Q: What is the target?

A: A putative Se/S carrier protein-like domain-containing protein from Oceanospirillales, possibly just one domain of it.

Q: Here is its sequence: MKRAFILLNNMRSAIKAEAWCREQSIACEVIPVPRQLSSECGMCLEIDSERADHVQKQLLAAGFSLTLAYL

And the starting design, a 79-residue minibinder: SRFEEAMERLFQMFAPYMSEEEKRAIRALFRSWLREYEEGEGLTYEQLRRFFEMMGRDFDVDLSEKREEFERLIEEAMQ

Modelled complex:
Amino acid sequence: MKRAFILLNNMRSAIKAEAWCREQSIACEVIPVPRQLSSECGMCLEIDSERADHVQKQLLAAGFSLTLAYL
Amino acid sequence: SRFEEAMERLFQMFAPYMSEEEKRAIRALFRSWLREYEEGEGLTYEQLRRFFEMMGRDFDVDLSEKREEFERLIEEAMQ
């Protein structure tokens, strides 16, 4: 089963997105961006891979700018 | 450990510029890194430095005023 990650433009956006997920009872976790996805050390959200497309649509509709990635 | 102590001091350098929610998220991230460090998958010096430079950028912290302390703490974390 692959892992799903939400990549945002900066740490404040990532933290706001995590808080938004929590308010919607969407499971997510703040983690370091996996090295396979970026040479930059940063922050991203790991989400349930089976719900990732749905979560992405919800976050986009809420006004977040993001990229969905899988490993 | 030296890593834990240095990371806490680095955190405190940025804490005045963060909300309670932001501090909570950053501490969660640090716990993840500490766990990886104890398991032998430690961060490199450059990874740690780039992360804290990004924190300065993202939280609008002027590191130029604290450059010497910042550099010292990064070095201590990696010893």
């Amino acid at each position: 089963m692959k892992r799903a990650f939400i990549l945002l433009n900066n740490m404040r956006s990532a933290i706001k997105a995590e808080a938004w997920c929590r308010e919607q009872s969407i499971a997510c976790e703040v983690i370091p961006v996996p090295r396979q996805l970026s040479s930059e050390c940063g922050m991203c959200l790991e989400i349930d891979s089976e719900r990732a497309d749905h979560v992405q649509k919800q976050l986009l509709a809420a006004g977040f700018s993001l990229t969905l990635a899988y490993l | 450990s030296r890593f834990e102590e240095a990371m806490e001091r680095l955190f405190q350098m940025f804490a005045p510029y963060m909300s309670e929610e932001e501090k909570r998220a950053i501490r969660a991230l640090f716990r993840s890194w500490l766990r990886e460090y104890e398991e032998g998958e430690g961060l490199t010096y450059e990874q740690l430095r780039r992360f804290f430079e990004m924190m300065g950028r993202d939280f609008d912290v002027d590191l130029s005023e604290k450059r010497e302390e910042f550099e010292r703490l990064i070095e201590e974390a990696m010893q």

Where is the site?

A: It spans the target's helical M11, R12 and I15, a strand surface around I31, P32 and M43, and neighbouring loops. All structures and binding effects here are computed estimates, not measurements. The starting design is our first baseline.

Q: Does the mutant with A25Y, L29W and R50T enhance binding?

A: No, predicted binding falls sharply. Binder Y25 adds hydrogen bonds to target E18 and R22, W29 trades target I31 for M11, C41 and G42, and T50 meets target C41. But binder F51 and F59 both lose target M11, so the added bulk may disrupt existing packing.

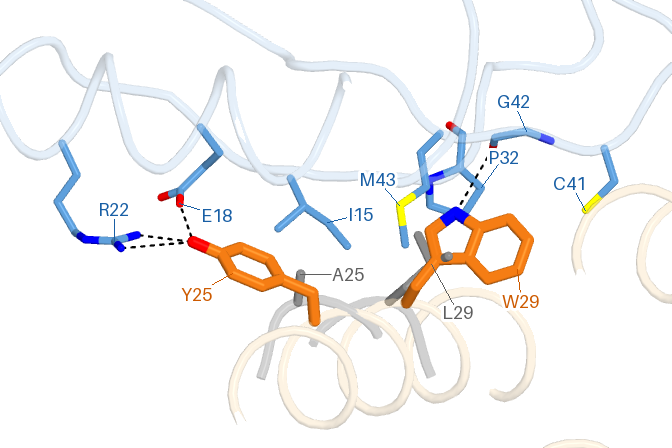
L29W and A25Y near target I15, E18, P32 and M43, with old side chains gray, new ones orange and target residues blue. Dashes in these pictures mark polar contacts in a single prediction; a bond that most other predictions lack is treated as absent in the text.

Q: Tag E22Q with I26S: better, worse or tie?

A: Predicted to be far worse, with no reliable docking. Binder E22 had paired with target R12, while I26 grazed target M11 and M43. Losing either the charge or the hydrophobic bulk could matter.

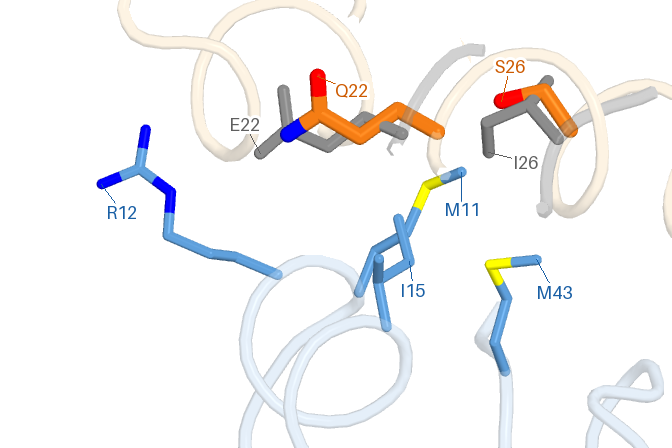
E22Q and I26S with target M11, R12, I15 and M43.

Q: How do I26L, R50K and F59H change affinity?

A: They probably lower it greatly, and the binder's placement becomes uncertain. Of the three original residues, only F59 packed firmly, against target M11 and R12, making the more polar histidine a suspect.

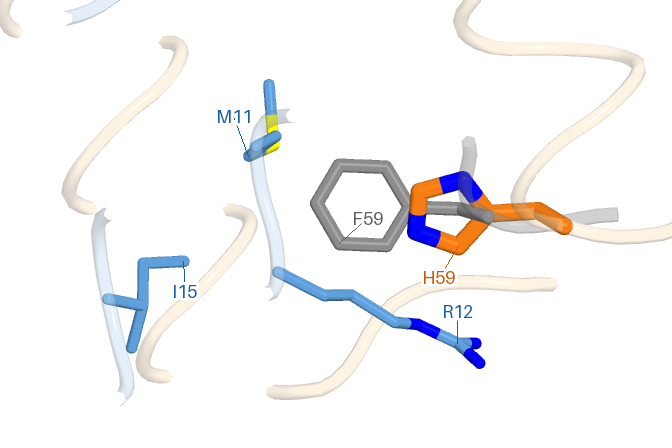
F59H with target M11, R12 and I15.

Q: Do A25I and F59Y make a better binder?

A: No, a much worse one in the model, with no dependable arrangement. Binder A25 lay against target I15, and F59 against M11 and R12. A branched side chain or an extra hydroxyl might not fit.

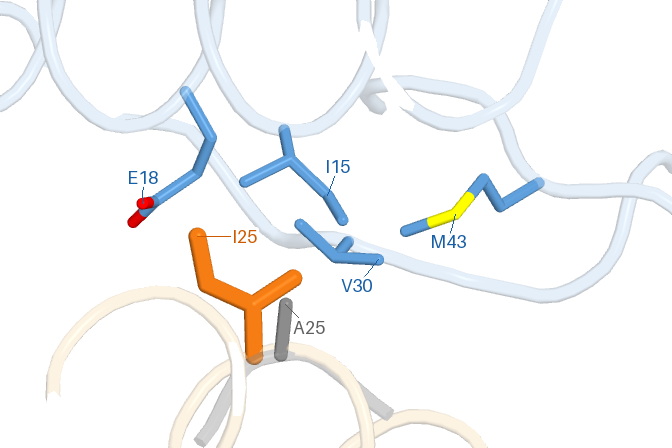
A25I with target I15, E18, V30 and M43.

Q: Is the mutant with Q47Y, M54F and D60Y worth pursuing?

A: Not for binding, which is predicted to be about unchanged. Binder Y47 gains packing on target P32 and R35, F54 shifts from target M11 to the E40–G42 loop, and Y60 gives up the salt bridge to target R12. Gains and losses may cancel.

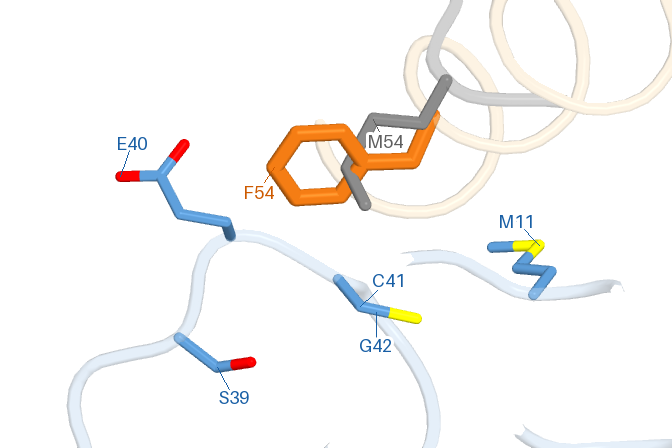
M54F with target M11 and S39 through G42.

Q: With E22V, A25M and F59S, how would the binder fare?

A: Likely far worse than the baseline, without a convincing docked structure. All three original residues touched the target's M11–I15 helix. The mutations remove a salt bridge and an aromatic ring while enlarging a small residue, so blame is hard to assign.

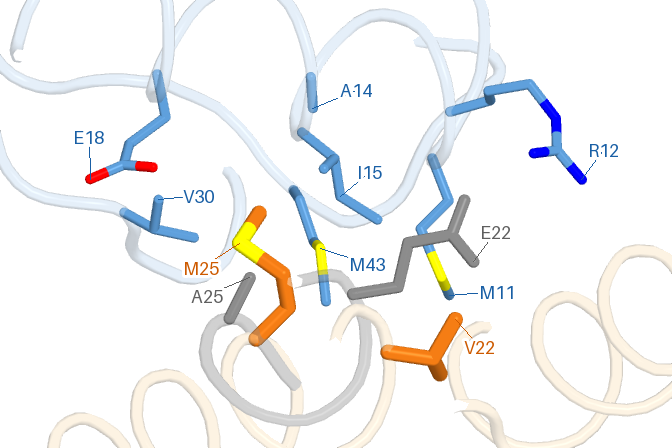
A25M and E22V with target M11, R12, I15 and E18.

Q: Does S32H enhance binding?

A: Yes, in the prediction. The serine touched only target P32. Histidine keeps that contact, packs on target I31 and hydrogen-bonds to target E29, apparently suiting a strand with both nonpolar and acidic side chains. This becomes the baseline.

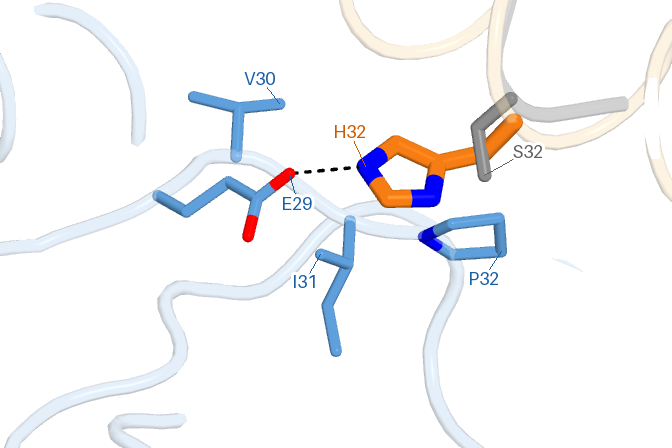
S32H with target E29, V30, I31 and P32.

Q: Better, worse or tie for M13I with L29V?

A: Better, as computed, and both carry forward. Binder position 13 makes no lasting contact either way, and V29 touches target I31, P32 and M43 just as leucine did. Contacts around target C41 and G42 rearrange, so the smaller valine may let the binder settle differently, though neither mutation is isolated.

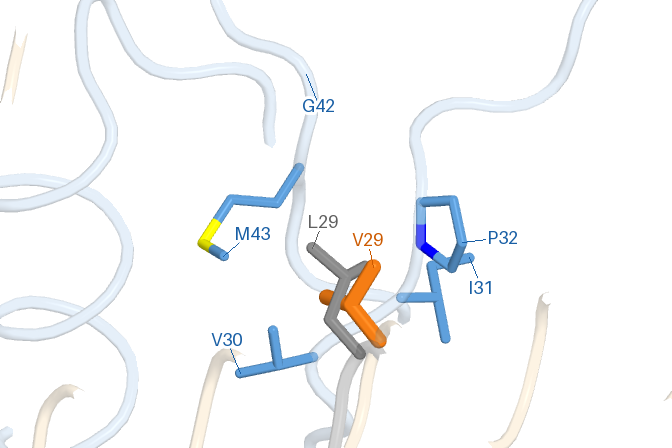
L29V with target I31, P32, G42 and M43.

Q: What does F59I do to affinity?

A: It probably lowers it steeply. In this baseline, binder F59 covers target M11, R12 and I15. Isoleucine misses I15, and binder Y17, E22 and F51 also lose contacts on that helix. The flat ring seems to support the whole patch.

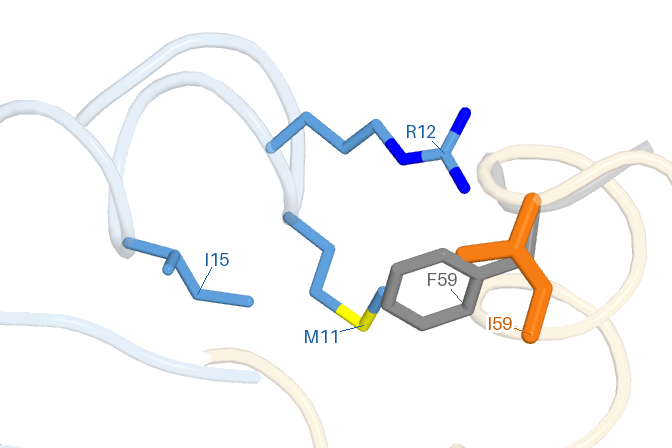
F59I with target M11, R12 and I15.

Q: Do E22V and H32K improve the binder?

A: No, the model makes it much worse. Binder V22 keeps target I15 but cannot form the salt bridge to R12. Binder K32 keeps the strand packing but loses the hydrogen bond to target E29, despite its complementary charge. Either loss could contribute.

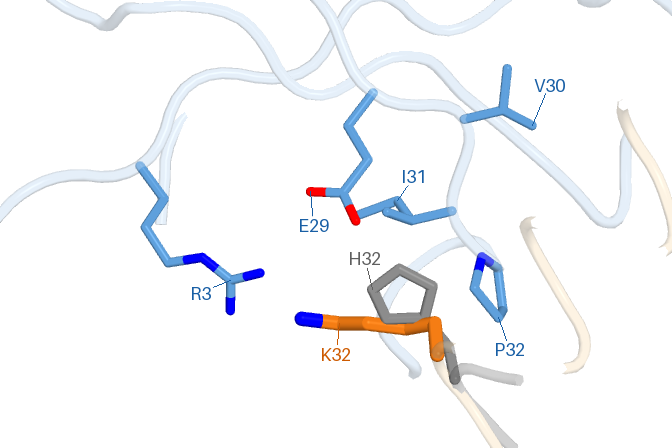
H32K with target E29, I31 and P32.

Q: Is the combination of E21D, R24Q and F59I worth pursuing?

A: No, it is expected to bind far worse. Binder D21 loses the salt bridge to target R22, Q24 loses the one to target E18, and I59 again misses target I15. F59I alone was already very costly, so this says little about the others.

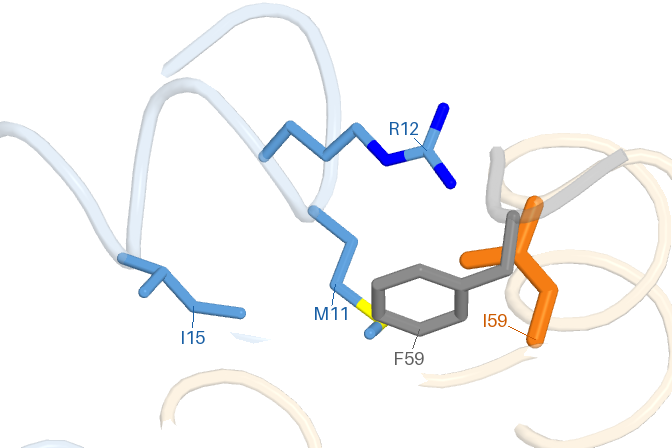
F59I with target M11, R12 and I15.

Q: How would F59M fare against the baseline?

A: Likely worse, though less severely than F59I. Methionine loses target M11 and only brushes R12 and I15. A flexible hydrophobic chain apparently cannot replace the ring.

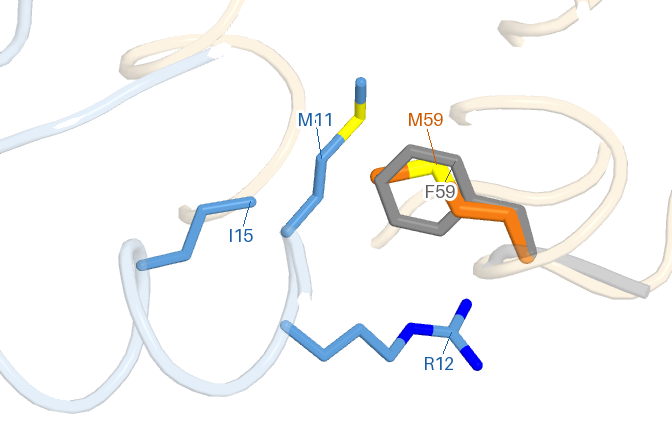
F59M with target M11, R12 and I15.

Q: Does R24Q on its own enhance binding?

A: No, predicted binding is about the same. Binder R24 paired with target E18 but also sat near the positive target R22. Glutamine drops attraction and repulsion together, which may balance out. The baseline stays.

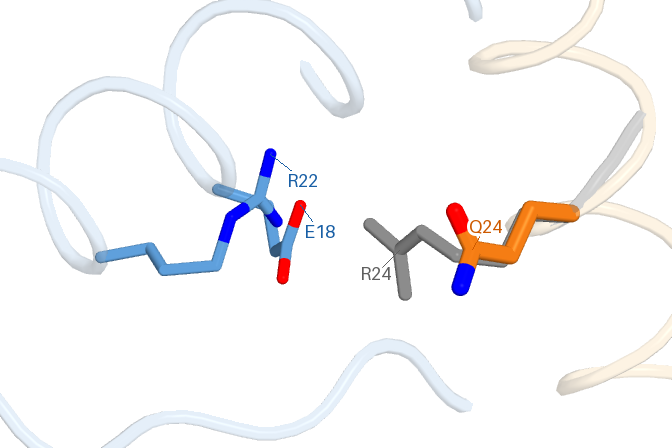
R24Q with target E18 and R22.

Q: How would you tag R50K?

A: A predicted tie, so it is not kept. The arginine only skimmed target S39 and E40, and lysine holds no contact, suggesting little was at stake.

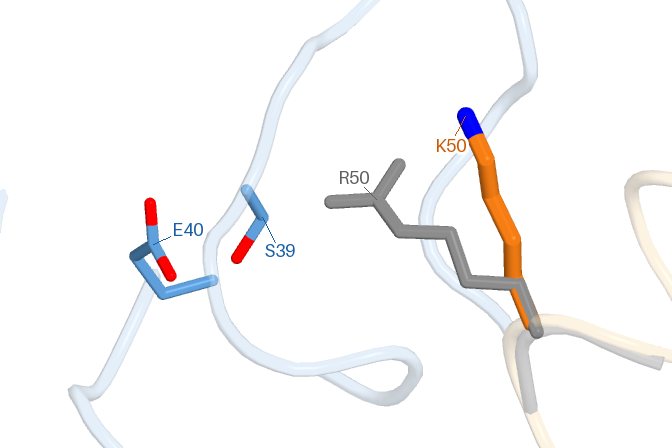
R50K with target S39 and E40.

Q: How do A6N, Q47E and F70I change affinity?

A: They probably raise it, and all three enter the baseline. Binder E47 keeps glutamine's packing on target R35 and adds a salt bridge. That is the most visible explanation, but positions 6 and 70, though off the interface, might contribute through the fold.

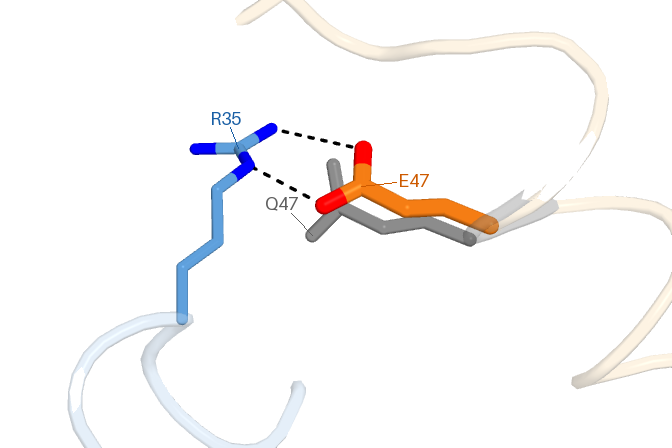
Q47E with target R35.

Q: Do D58G and F59M make a better binder?

A: No, a far worse one by prediction. Binder D58 packed on target N10 and M11 and hydrogen-bonded to M11's backbone. G58 and M59 merely graze target R12. F59M cost less on the previous baseline, hinting that the aspartate matters too, although glycine may also loosen the helix.

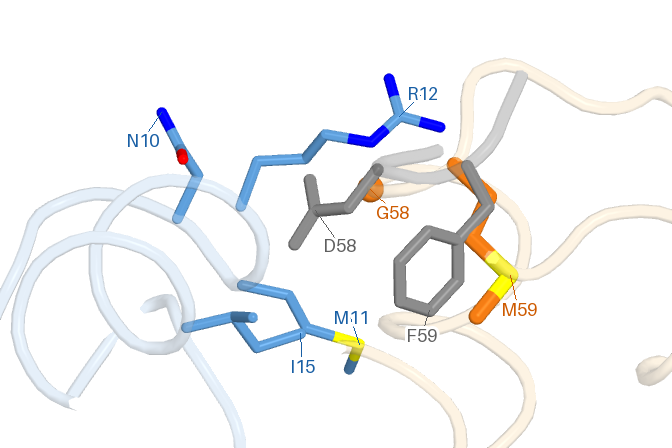
D58G and F59M with target N10, M11, R12 and I15.

Q: Is E22D worth pursuing?

A: Not for binding, which the model leaves essentially level, so E22 stays. The shorter aspartate retains the salt bridge to target R12 and packing on I15, although binder Y17 and D60 lose their bonds to R12. Charge may matter more than length here.

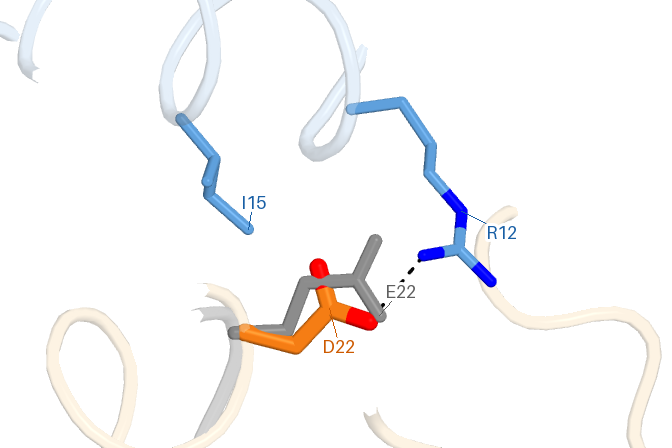
E22D with target R12 and I15.

Q: How would the binder fare with G42Q, F51I and M54H?

A: Likely worse than the baseline. Binder Q42 gains a backbone hydrogen bond to target R35, I51 keeps target M11 and G42, and H54 trades packing on target E40 for a hydrogen bond to G42's backbone. These contacts don't explain the decline.

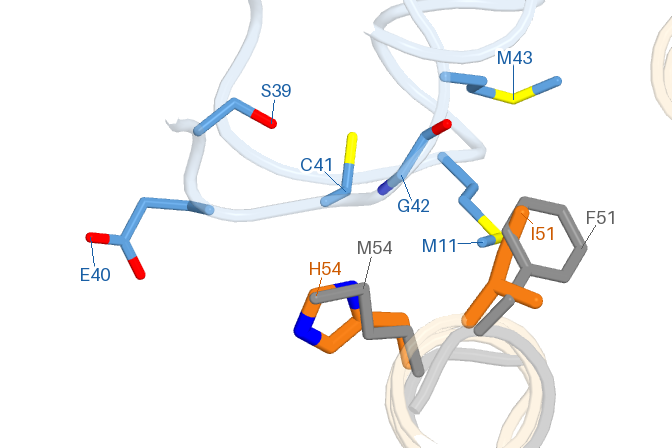
M54H and F51I with target M11 and S39 through M43.

Q: Does Y17L enhance binding?

A: No, it reduces predicted binding. Leucine loses the tyrosine's backbone hydrogen bond with target R12, and binder I26 slips off target M43. That bond also vanished with E22D at no clear cost, so tyrosine may instead help by supporting the binder's shape.

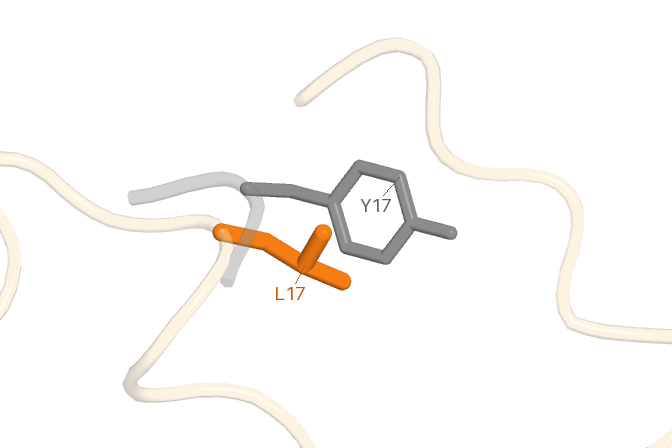
Y17L, with no target residue close enough to draw.

Q: Which design is best overall?

A: The one carrying A6N, M13I, L29V, S32H, Q47E and F70I. It is predicted to bind far better than the start, with a confidently modelled interface.

Its sequence is: SRFEENMERLFQIFAPYMSEEEKRAIRAVFRHWLREYEEGEGLTYEELRRFFEMMGRDFDVDLSEKREEIERLIEEAMQ

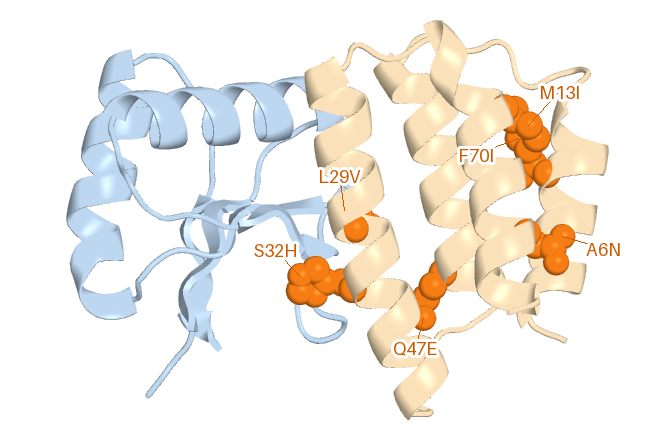
The final complex, with the target pale blue, the binder pale orange and side chains that differ from the start as orange spheres.

Q: What does this target want from a binder?

A: The predictions favor hydrophobic cover for target M11 and I15, especially from binder F59, alongside F51 and M55. They favor keeping Y17, and D58 against target M11's backbone. On the strand, they favor histidine at binder position 32 to reach target E29, and a compact hydrophobic residue at 29. Acids suit the target's arginines, with binder position 22 facing R12 and, less certainly, 47 facing R35. Binder positions 24 and 50 tolerate the conservative swaps tried.

They argue most clearly against replacing F59. Removing the charge at binder position 22 or enlarging A25 also looks risky, though those changes only appear in combinations. Extra hydrogen bonds alone do not ensure a better predicted binder.